Designing a minibinder against Hoylesella SlyB

The binder covers a helical face of the SlyB protein from Hoylesella, where methionine and leucine side chains lie among lysines and uncharged polar residues. It has 67 residues and meets this surface with two helices. None of these binders has been made or assayed, so all structures and binding effects are predictions.

Target sequence: MKKLFLASLMMLSLSTVCLAQGDSKMESMKEQQKVLKLNTKLNGLRMDYQKAIQETAELQQKAAEANAKANSSTTAASYSTSDASATAKVAKERAKVLKKVKKANDKLAKSQKKVKTLEKKIRDTEAELAKLDEKIQFVDQ

Starting binder: AKKRKKYKDEKKIFKIQQLMQQLRQLLMQLNVPDDDSDDDRNQRRQRNKQAQRLRRIIEKIIKEARR

Here is the predicted structure of the unmutated complex.
């Protein structure tokens, strides 16, 4: 998704070649500053997105490990139903493992939602850049 | 007095142009594909902080030029 960013940088280069003095130059600089502002925001969002993707991958691994431990614990805990005290201890330990699975899955779900929110913010910022690129071309004509 | 104001505006325009060029160079550096080394991530973080600071300075100077 870097095509729009490169196009915005190329538009800035073209605007620099079209030099105008006085009040017209200030208006051109204000439009160029708006493009640079959005490109700076977009770069920050993309860095946040890459960090969030990495965090999600780590949380996916942690959730997978918690699920594997829960499945292994269930398999190894074939019940001996002749001892109520032993059965209660196994059930209590299983509840603890399942609670850790839920915590890991909840953290993963929150991180995935953060990734989707950043994707939306990136798309919105790219759309604003596209509108500014169109406006700058129209004014320069 | 009018001549002083005009020279002051011209210095602000030149300064804005210099700062915008610096920001453009920082953004181009950030847009280069990188490998995921720790040193490169740290440099990207520092460049992003510098880009955000420079963006705020440019906004402030442009706001002052409108007055």
């Amino acid at each position: 998704m870097k095509k729009l960013f490169l196009a915005s940088l190329m538009m800035l280069s073209l605007s620099t070649v079209c030099l105008a003095q006085g009040d017209s130059k200030m208006e051109s600089m204000k439009e160029q500053q708006k493009v640079l502002k959005l490109n700076t925001k977009l770069n920050g969002l993309r860095m946040d997105y890459q960090k969030a993707i990495q965090e999600t991958a780590e949380l996916q691994q942690k959730a997978a490990e918690a699920n594997a431990k829960a499945n292994s614990s269930t398999t190894a805990a074939s019940y001996s139903t002749s001892d109520a005290s032993a059965t209660a201890k196994v059930a209590k330990e299983r509840a603890k493992v399942l609670k850790k699975v839920k915590k890991a899955n909840d953290k993963l779900a929150k991180s995935q939602k953060k990734v989707k929110t950043l994707e939306k913010k990136i798309r919105d910022t790219e759309a604003e850049l596209a509108k500014l690129d169109e406006k700058i071309q129209f004014v320069d004509q | 007095a009018k001549k002083r104001k005009k020279y002051k505006d011209e210095k602000k325009i030149f300064k804005i142009q210099q700062l915008m060029q610096q920001l453009r160079q920082l953004l181009m550096q950030l847009n280069v594909p990188d490998d995921d080394s720790d040193d490169d991530r740290n440099q990207r973080r520092q460049r992003n902080k510098q880009a955000q600071r420079l963006r705020r300075i440019i906004e402030k100077i442009i706001k002052e030029a409108r007055r």

Each step alters the working design, the best binder so far. Changed residues always belong to the binder, and the partners they contact belong to the target.

1. Ile62, in the second helix, rests against target Gln33. What does p.Ile62Asn do? Result: The predicted effect is negative, and the starting design stays. No reliable binding pose emerges, perhaps because this position needs a nonpolar side chain.

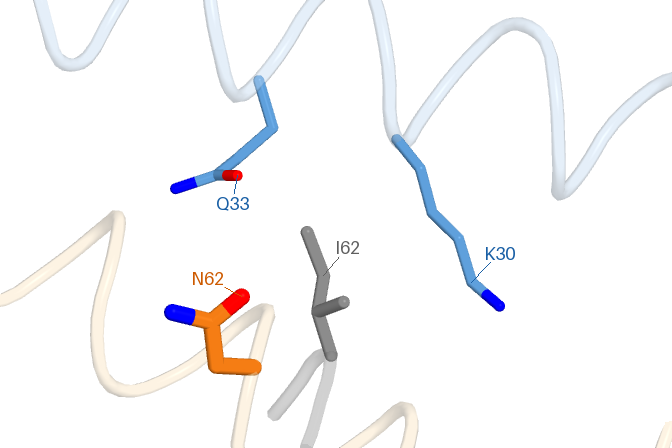
The p.Ile62Asn variant is overlaid on the earlier pose, with the old side chain gray, the new one orange, and target Lys30 and Gln33 blue. The close-ups each come from a single predicted structure, whose polar contacts are dashed; only those that persist from model to model count as bonds in the text.

2. Gln52, in the second helix, grazes target Thr40 and Gly44. How does p.Gln52Asp fare? Result: The variant is predicted to bind worse and is dropped. Its placement is uncertain, and such faint original contacts do not explain the loss.

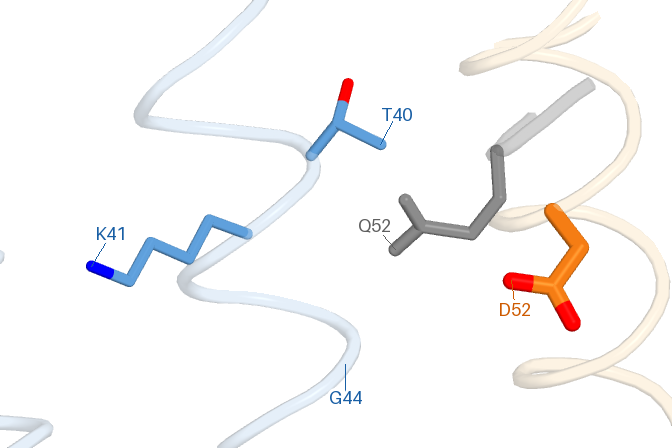
The p.Gln52Asp variant is superimposed on the earlier pose near target Thr40, Lys41 and Gly44.

3. Asn48, in the second helix, hydrogen-bonds to target Asn43 and lies against Met47. What follows from p.Asn48Gln? Result: The change is predicted to be advantageous and enters the working design. Gln48 hydrogen-bonds to the backbone of target Thr40 and contacts Asn43, Gly44 and Met47, while binder Arg45 also gains contact with Met47. The extra methylene probably lets the amide reach the target backbone.

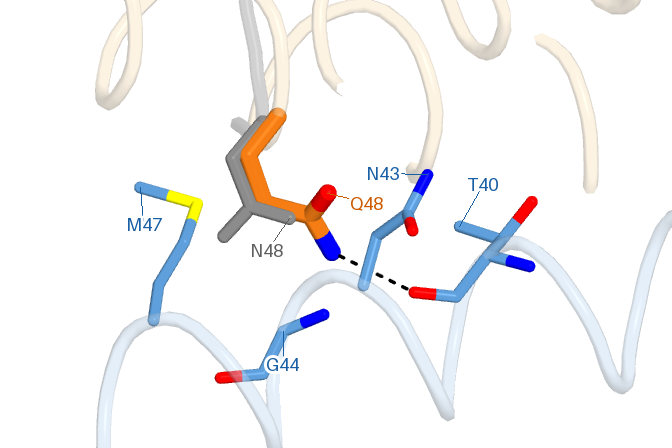
The change p.Asn48Gln appears with target Thr40, Asn43, Gly44 and Met47.

4. With Gln48 now bonded to the backbone of target Thr40, what does p.Gln48Arg do? Result: The predicted effect is strongly negative, so glutamine stays. No dependable pose is found; arginine may be too long for the space the neutral amide occupies.

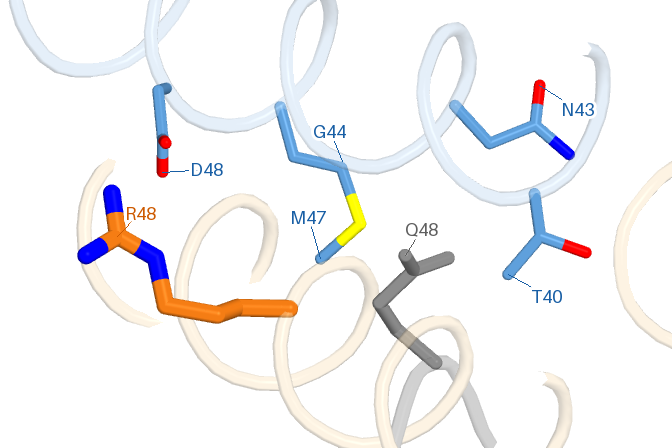
An overlay on the earlier pose shows p.Gln48Arg near target Thr40, Asn43, Met47 and Asp48.

5. In the first helix, Leu23 touches target Leu36, and Leu27 touches Leu9, Leu36, Asn39 and Thr40. Arg66, late in the second, lies against the similarly charged target Lys30. What comes of p.Leu23Ala + p.Leu27Val + p.Arg66Phe? Result: This variant is predicted to bind far worse and is discarded. It cannot be placed confidently. Shrinking the leucines may remove useful packing, but the phenylalanine could also be responsible.

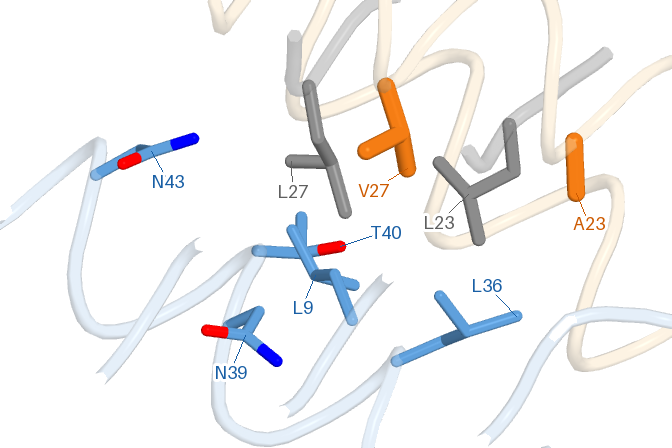
The changes p.Leu27Val and p.Leu23Ala are overlaid on the earlier pose near target Leu9, Leu36, Asn39 and Thr40.

6. Terminal Ala1 and first-helix Asp9 make no lasting target contact, while Met20, also in the first helix, touches Gln32 and Leu36. How does p.Ala1Ser + p.Asp9Arg + p.Met20Gln fare? Result: The predicted effect is strongly positive, and all three changes are kept. Gln20 retains contact with target Leu36 and hydrogen-bonds to Gln33 and the Met29 backbone. Arg9 brushes target Asp23, and Ser1 stays free. The new hydrogen bonds plausibly help, although no change is tested alone.

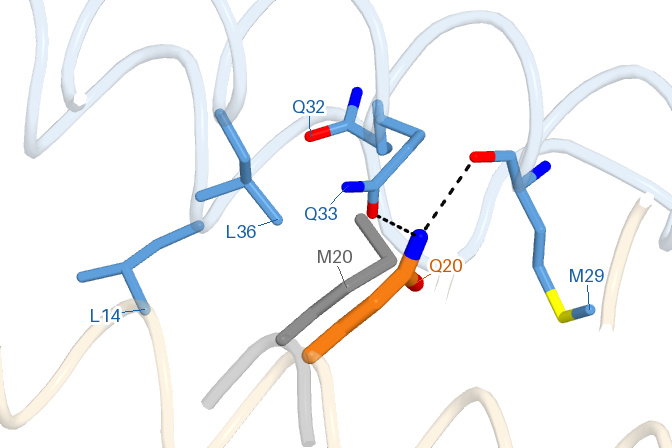
The change p.Met20Gln appears among target Met29, Gln32, Gln33 and Leu36.

7. Arg44, in the second helix, leans on target Met47. What is the effect of p.Arg44Gln? Result: It is predicted to be severely damaging, so arginine remains. The pose becomes uncertain, suggesting that arginine's length or charge matters more than its modest contact implies.

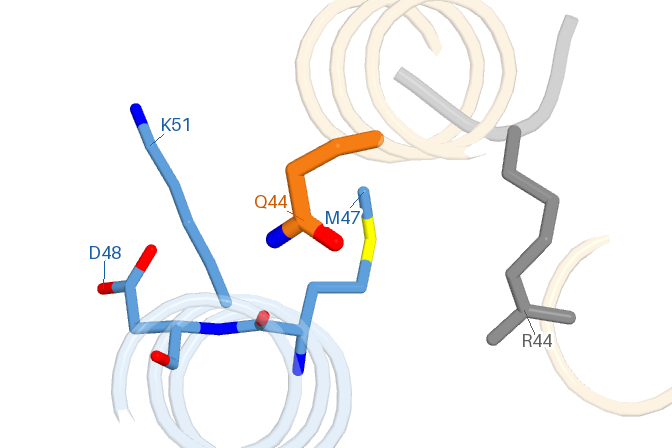
The p.Arg44Gln variant is set on the earlier pose beside target Met47, Asp48 and Lys51.

8. First-helix Ile13 nestles among target Lys25, Met26 and Met29. In the second helix, Arg44 touches Met47, and Arg55 touches Lys37 and Thr40. What does p.Ile13Met + p.Arg44Gln + p.Arg55Val do? Result: The variant is predicted to bind far worse and is dropped. It adopts a different pose, with Met13 disengaged, Gln44 grazing target Met47, and Val55 against Leu36 and Lys37. Given step 7, p.Arg44Gln alone could account for the loss.

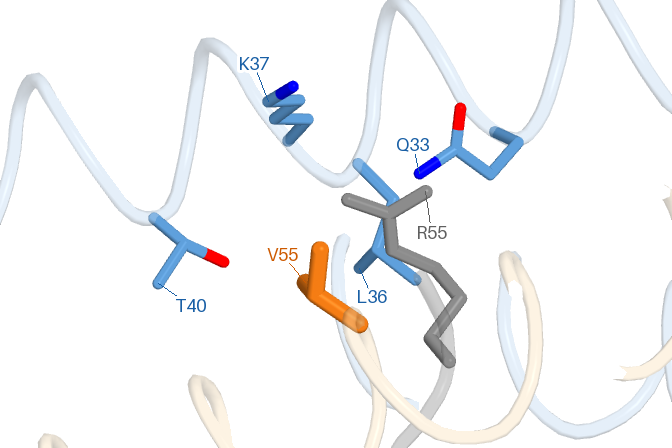
The change p.Arg55Val appears near target Leu36, Lys37 and Thr40, with the old binder overlaid on the new pose.

9. Arg66 still holds its positive charge against target Lys30. What happens with p.Arg66Trp? Result: The predicted effect is strongly negative, and the working design stands. No trustworthy pose emerges. Although the like-charge pairing is removed, a bulky aromatic ring may fit poorly at this charged edge.

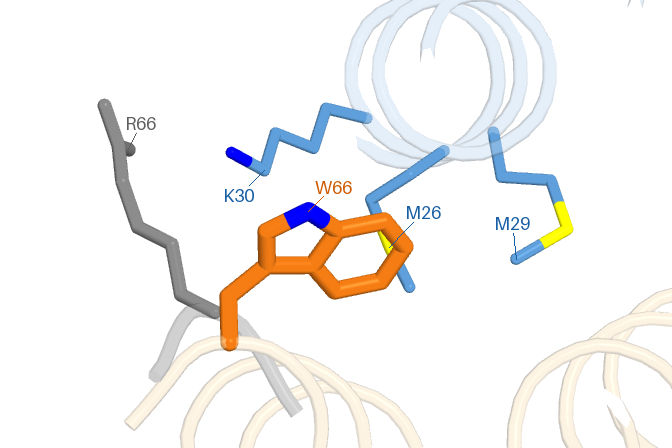
The p.Arg66Trp variant is superimposed on the earlier pose near target Met26, Met29 and Lys30.

10. Along the second helix, Arg44 meets target Met47, Ile62 meets Lys30 and Gln33, and Arg66 meets Lys30. How does p.Arg44Gln + p.Ile62Leu + p.Arg66Glu fare? Result: The combination is predicted to be highly damaging and is discarded. Its placement is unresolved. Because p.Arg44Gln is unfavorable alone, this says little about the other changes.

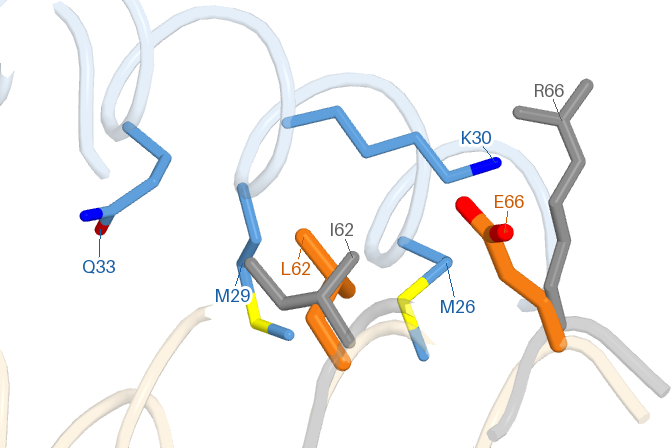
An overlay on the earlier pose shows p.Ile62Leu and p.Arg66Glu beside target Met26, Lys30 and Gln33.

11. Gln17, in the first helix, rests on target Met29. What does p.Gln17Glu do? Result: It is predicted to be tolerated, with no clear gain, and is not adopted. Glu17 keeps the contact and forms a salt bridge with target Lys25. The cost of drawing these charges out of water may offset their attraction.

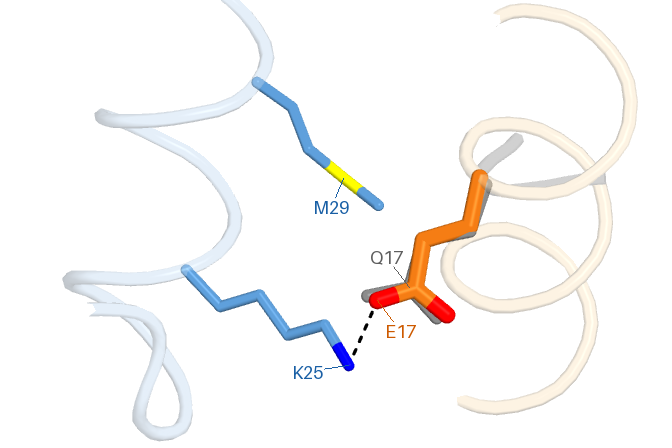
The change p.Gln17Glu appears with target Lys25 and Met29.

12. Gln20 bonds to target Gln33 and the Met29 backbone. In the second helix, Arg44 touches Met47, and Arg45 lies near the positive target Lys51. What comes of p.Gln20Asn + p.Arg44Tyr + p.Arg45Lys? Result: The variant is predicted to bind much worse and is set aside. It has no reliable pose. Losing Arg44 is again a possible cause, as is the shorter reach of Asn20.

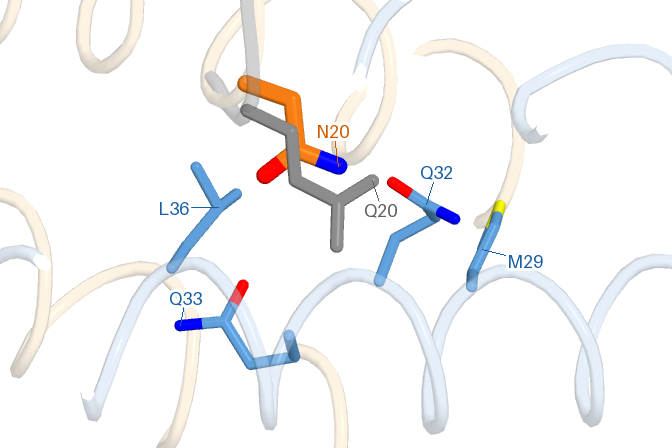
The change p.Gln20Asn is overlaid on the earlier pose among target Met29, Gln32, Gln33 and Leu36.

13. Asn31, late in the first helix, skims target Asn43. Arg55 lies against Lys37 and Thr40, and Arg66 against Lys30. What follows from p.Asn31Ala + p.Arg55Val + p.Arg66Glu? Result: This variant is predicted to bind better and becomes the working design. Ala31 brushes target Phe5, and Val55 preserves the packing on Lys37 and Thr40. Glu66 touches target Met26 and forms a salt bridge with Lys30, though it sits near the negative Glu27. Binder Glu59 gains a salt bridge to Lys37. Less positive charge facing the target's lysines probably helps, but the contributions cannot be separated.

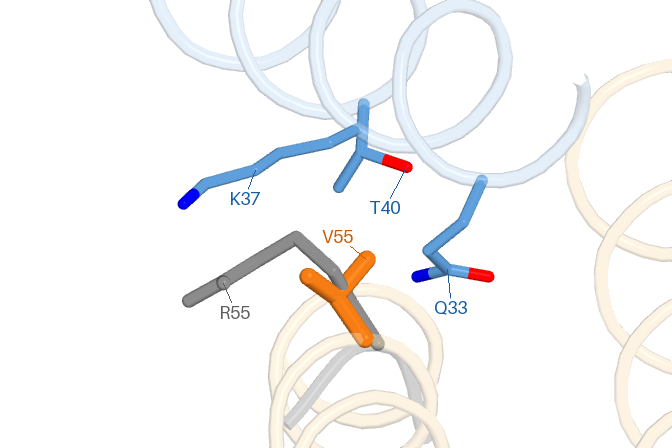
The change p.Arg55Val appears with target Gln33, Lys37 and Thr40.

14. Lys2, early in the first helix, has no steady partner, while Gln20 bonds to target Met29 and Gln33. Second-helix Glu59 touches Gln33 and pairs with Lys37. How does p.Lys2Asp + p.Gln20Ser + p.Glu59Asp fare? Result: The predicted effect is neutral, and the working design stays. Asp2 remains free, and Ser20 only grazes target Gln32 and Leu36. Asp59 keeps the salt bridge, and both it and the Val55 backbone hydrogen-bond to target Gln33, possibly compensating for the lost Gln20 bonds.

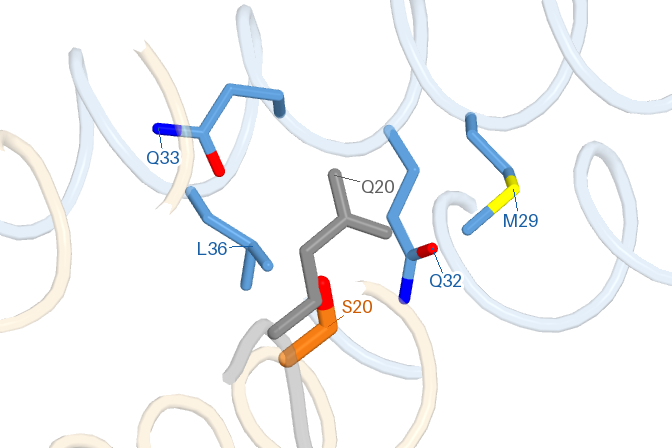
The change p.Gln20Ser appears among target Met29, Gln32, Gln33 and Leu36.

15. First-helix Arg24 hydrogen-bonds to target Gln32, and Leu27 contacts Leu12, Leu36, Asn39 and Thr40. Ile62 touches Lys30 and Gln33. What does p.Arg24Trp + p.Leu27Asn + p.Ile62Val do? Result: The set is predicted to be tolerated, without clear benefit, and is not kept. Trp24 rests on target Leu36, Asn27 hydrogen-bonds to Thr40, Asn43 and the Leu36 backbone, and Val62 retains only Lys30. New polar bonds may balance lost packing.

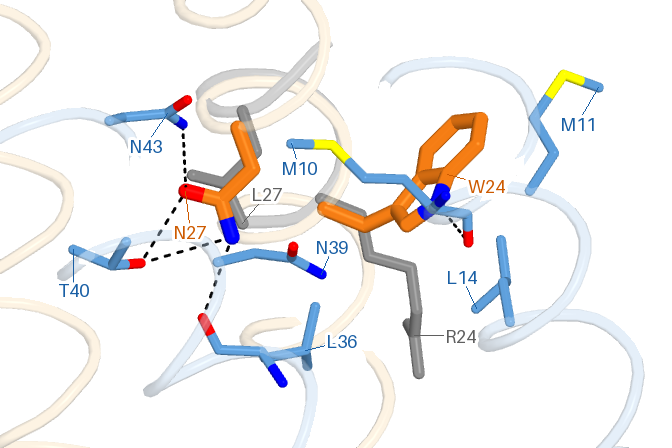
The changes p.Leu27Asn and p.Arg24Trp appear with target Leu36, Asn39, Thr40 and Asn43.

16. Leu23 sits against target Leu36, Arg24 bonds to Gln32, and loop residue Pro33 has no lasting contact. What happens with p.Leu23Phe + p.Arg24Lys + p.Pro33Leu? Result: The predicted effect is strongly negative, and none is retained. The binder sits differently, with no changed residue steadily touching the target. Crowding by phenylalanine or an altered loop could be responsible.

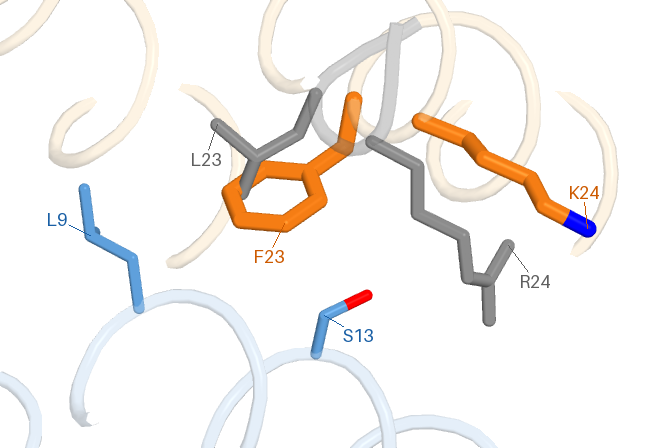
The changes p.Arg24Lys and p.Leu23Phe appear with target Leu9 and Ser13, the old binder overlaid on the new pose.

17. Arg45, in the second helix, only brushes target Met47. What is the effect of p.Arg45Glu? Result: The variant is predicted to bind about equally well, so arginine stays. Glu45 presses against target Met47 and forms a salt bridge with Lys51. As in step 11, a peripheral charge pair may add little in competition with water.

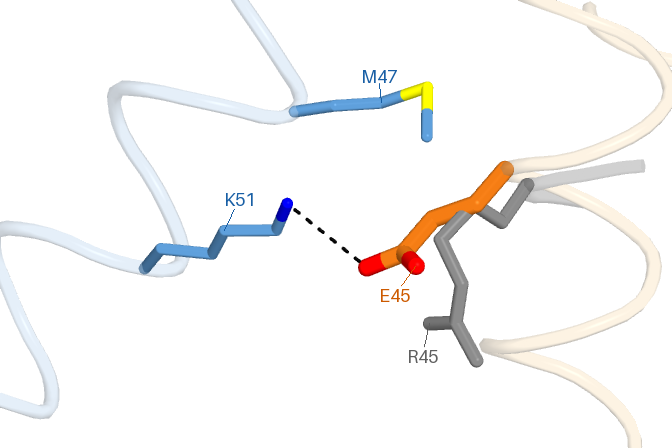
The change p.Arg45Glu appears beside target Met47 and Lys51.

18. Along the first helix, Ile16 touches target Met29, Gln20 bonds to Met29 and Gln33, and Leu27 contacts Leu12, Leu36, Asn39 and Thr40. How does p.Ile16Phe + p.Gln20Phe + p.Leu27His fare? Result: It is predicted to be damaging and is dropped. The pose shifts: Phe16 meets target Met29 and Gln32, Phe20 meets Met11, Gln32 and Leu36, and His27 hydrogen-bonds to Asn39 and Thr40. These contacts apparently fail to repay the lost hydrogen bonds of binder Gln20 and Arg24.

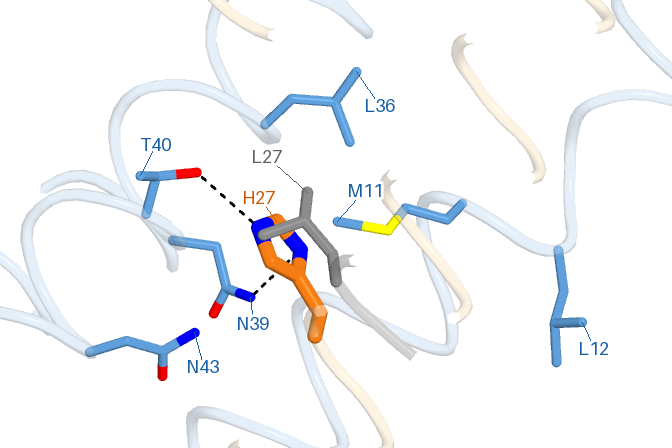
The change p.Leu27His appears among target Leu12, Leu36, Asn39 and Thr40.

19. In the second helix, Arg44 now skims target Asn43 and Met47, Ala51 grazes Thr40, and Val55 rests on Lys37 and Thr40. What comes of p.Arg44Trp + p.Ala51His + p.Val55Trp? Result: The variant is predicted to bind far worse and is discarded. No convincing pose is found. The large rings may crowd the target helix, and losing Arg44 may contribute.

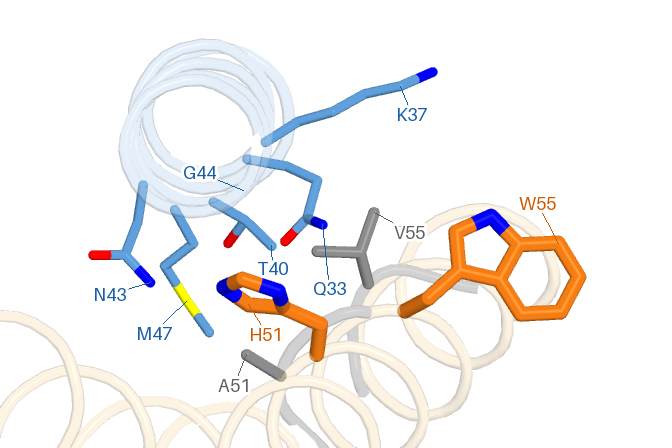
The changes p.Val55Trp and p.Ala51His are overlaid on the earlier pose near target Lys37, Thr40 and Asn43.

The best design overall comes from step 13 and carries p.Ala1Ser + p.Asp9Arg + p.Met20Gln + p.Asn31Ala + p.Asn48Gln + p.Arg55Val + p.Arg66Glu. It is predicted to bind far better than the starting binder, with a confidently modelled interface.

Final binder: SKKRKKYKREKKIFKIQQLQQQLRQLLMQLAVPDDDSDDDRNQRRQRQKQAQRLVRIIEKIIKEAER

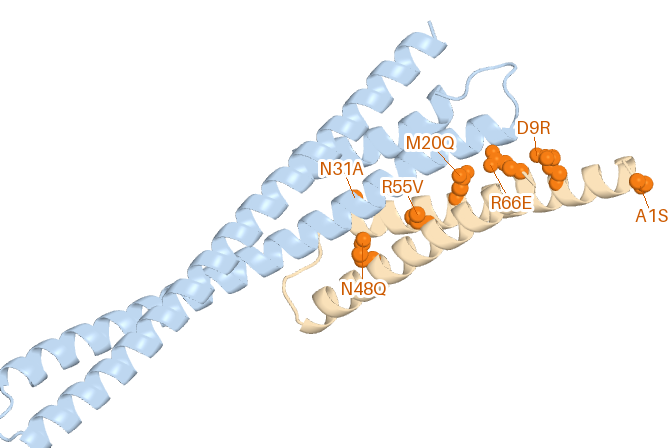
The final complex shows the target in pale blue and the binder in pale orange, with side chains that differ from the start as orange spheres.

On the binder's first helix, the predictions favor aliphatic side chains at positions 13 and 16 against target Met29, and at 23 and 27 against Leu36, with glutamine at 20 supplying hydrogen bonds between these patches. This evidence comes from contacts and combined changes, and Ser20 and Asn27 are each tolerated in combinations that add other hydrogen bonds.

On the second helix, they favor glutamine at 48 reaching the target Thr40 backbone, arginine at 44 beside Met47, and a branched nonpolar residue at 62. Valine at 55 and acidic residues at 59 and 66 together appear to suit target Lys37 and Lys30, whereas extra salt bridges from 17 or 45 bring no clear predicted gain. The predictions argue against replacing Arg44, against Arg48, Asp52, Asn62 or Trp66 in the binder, and against adding several bulky rings to the interface at once.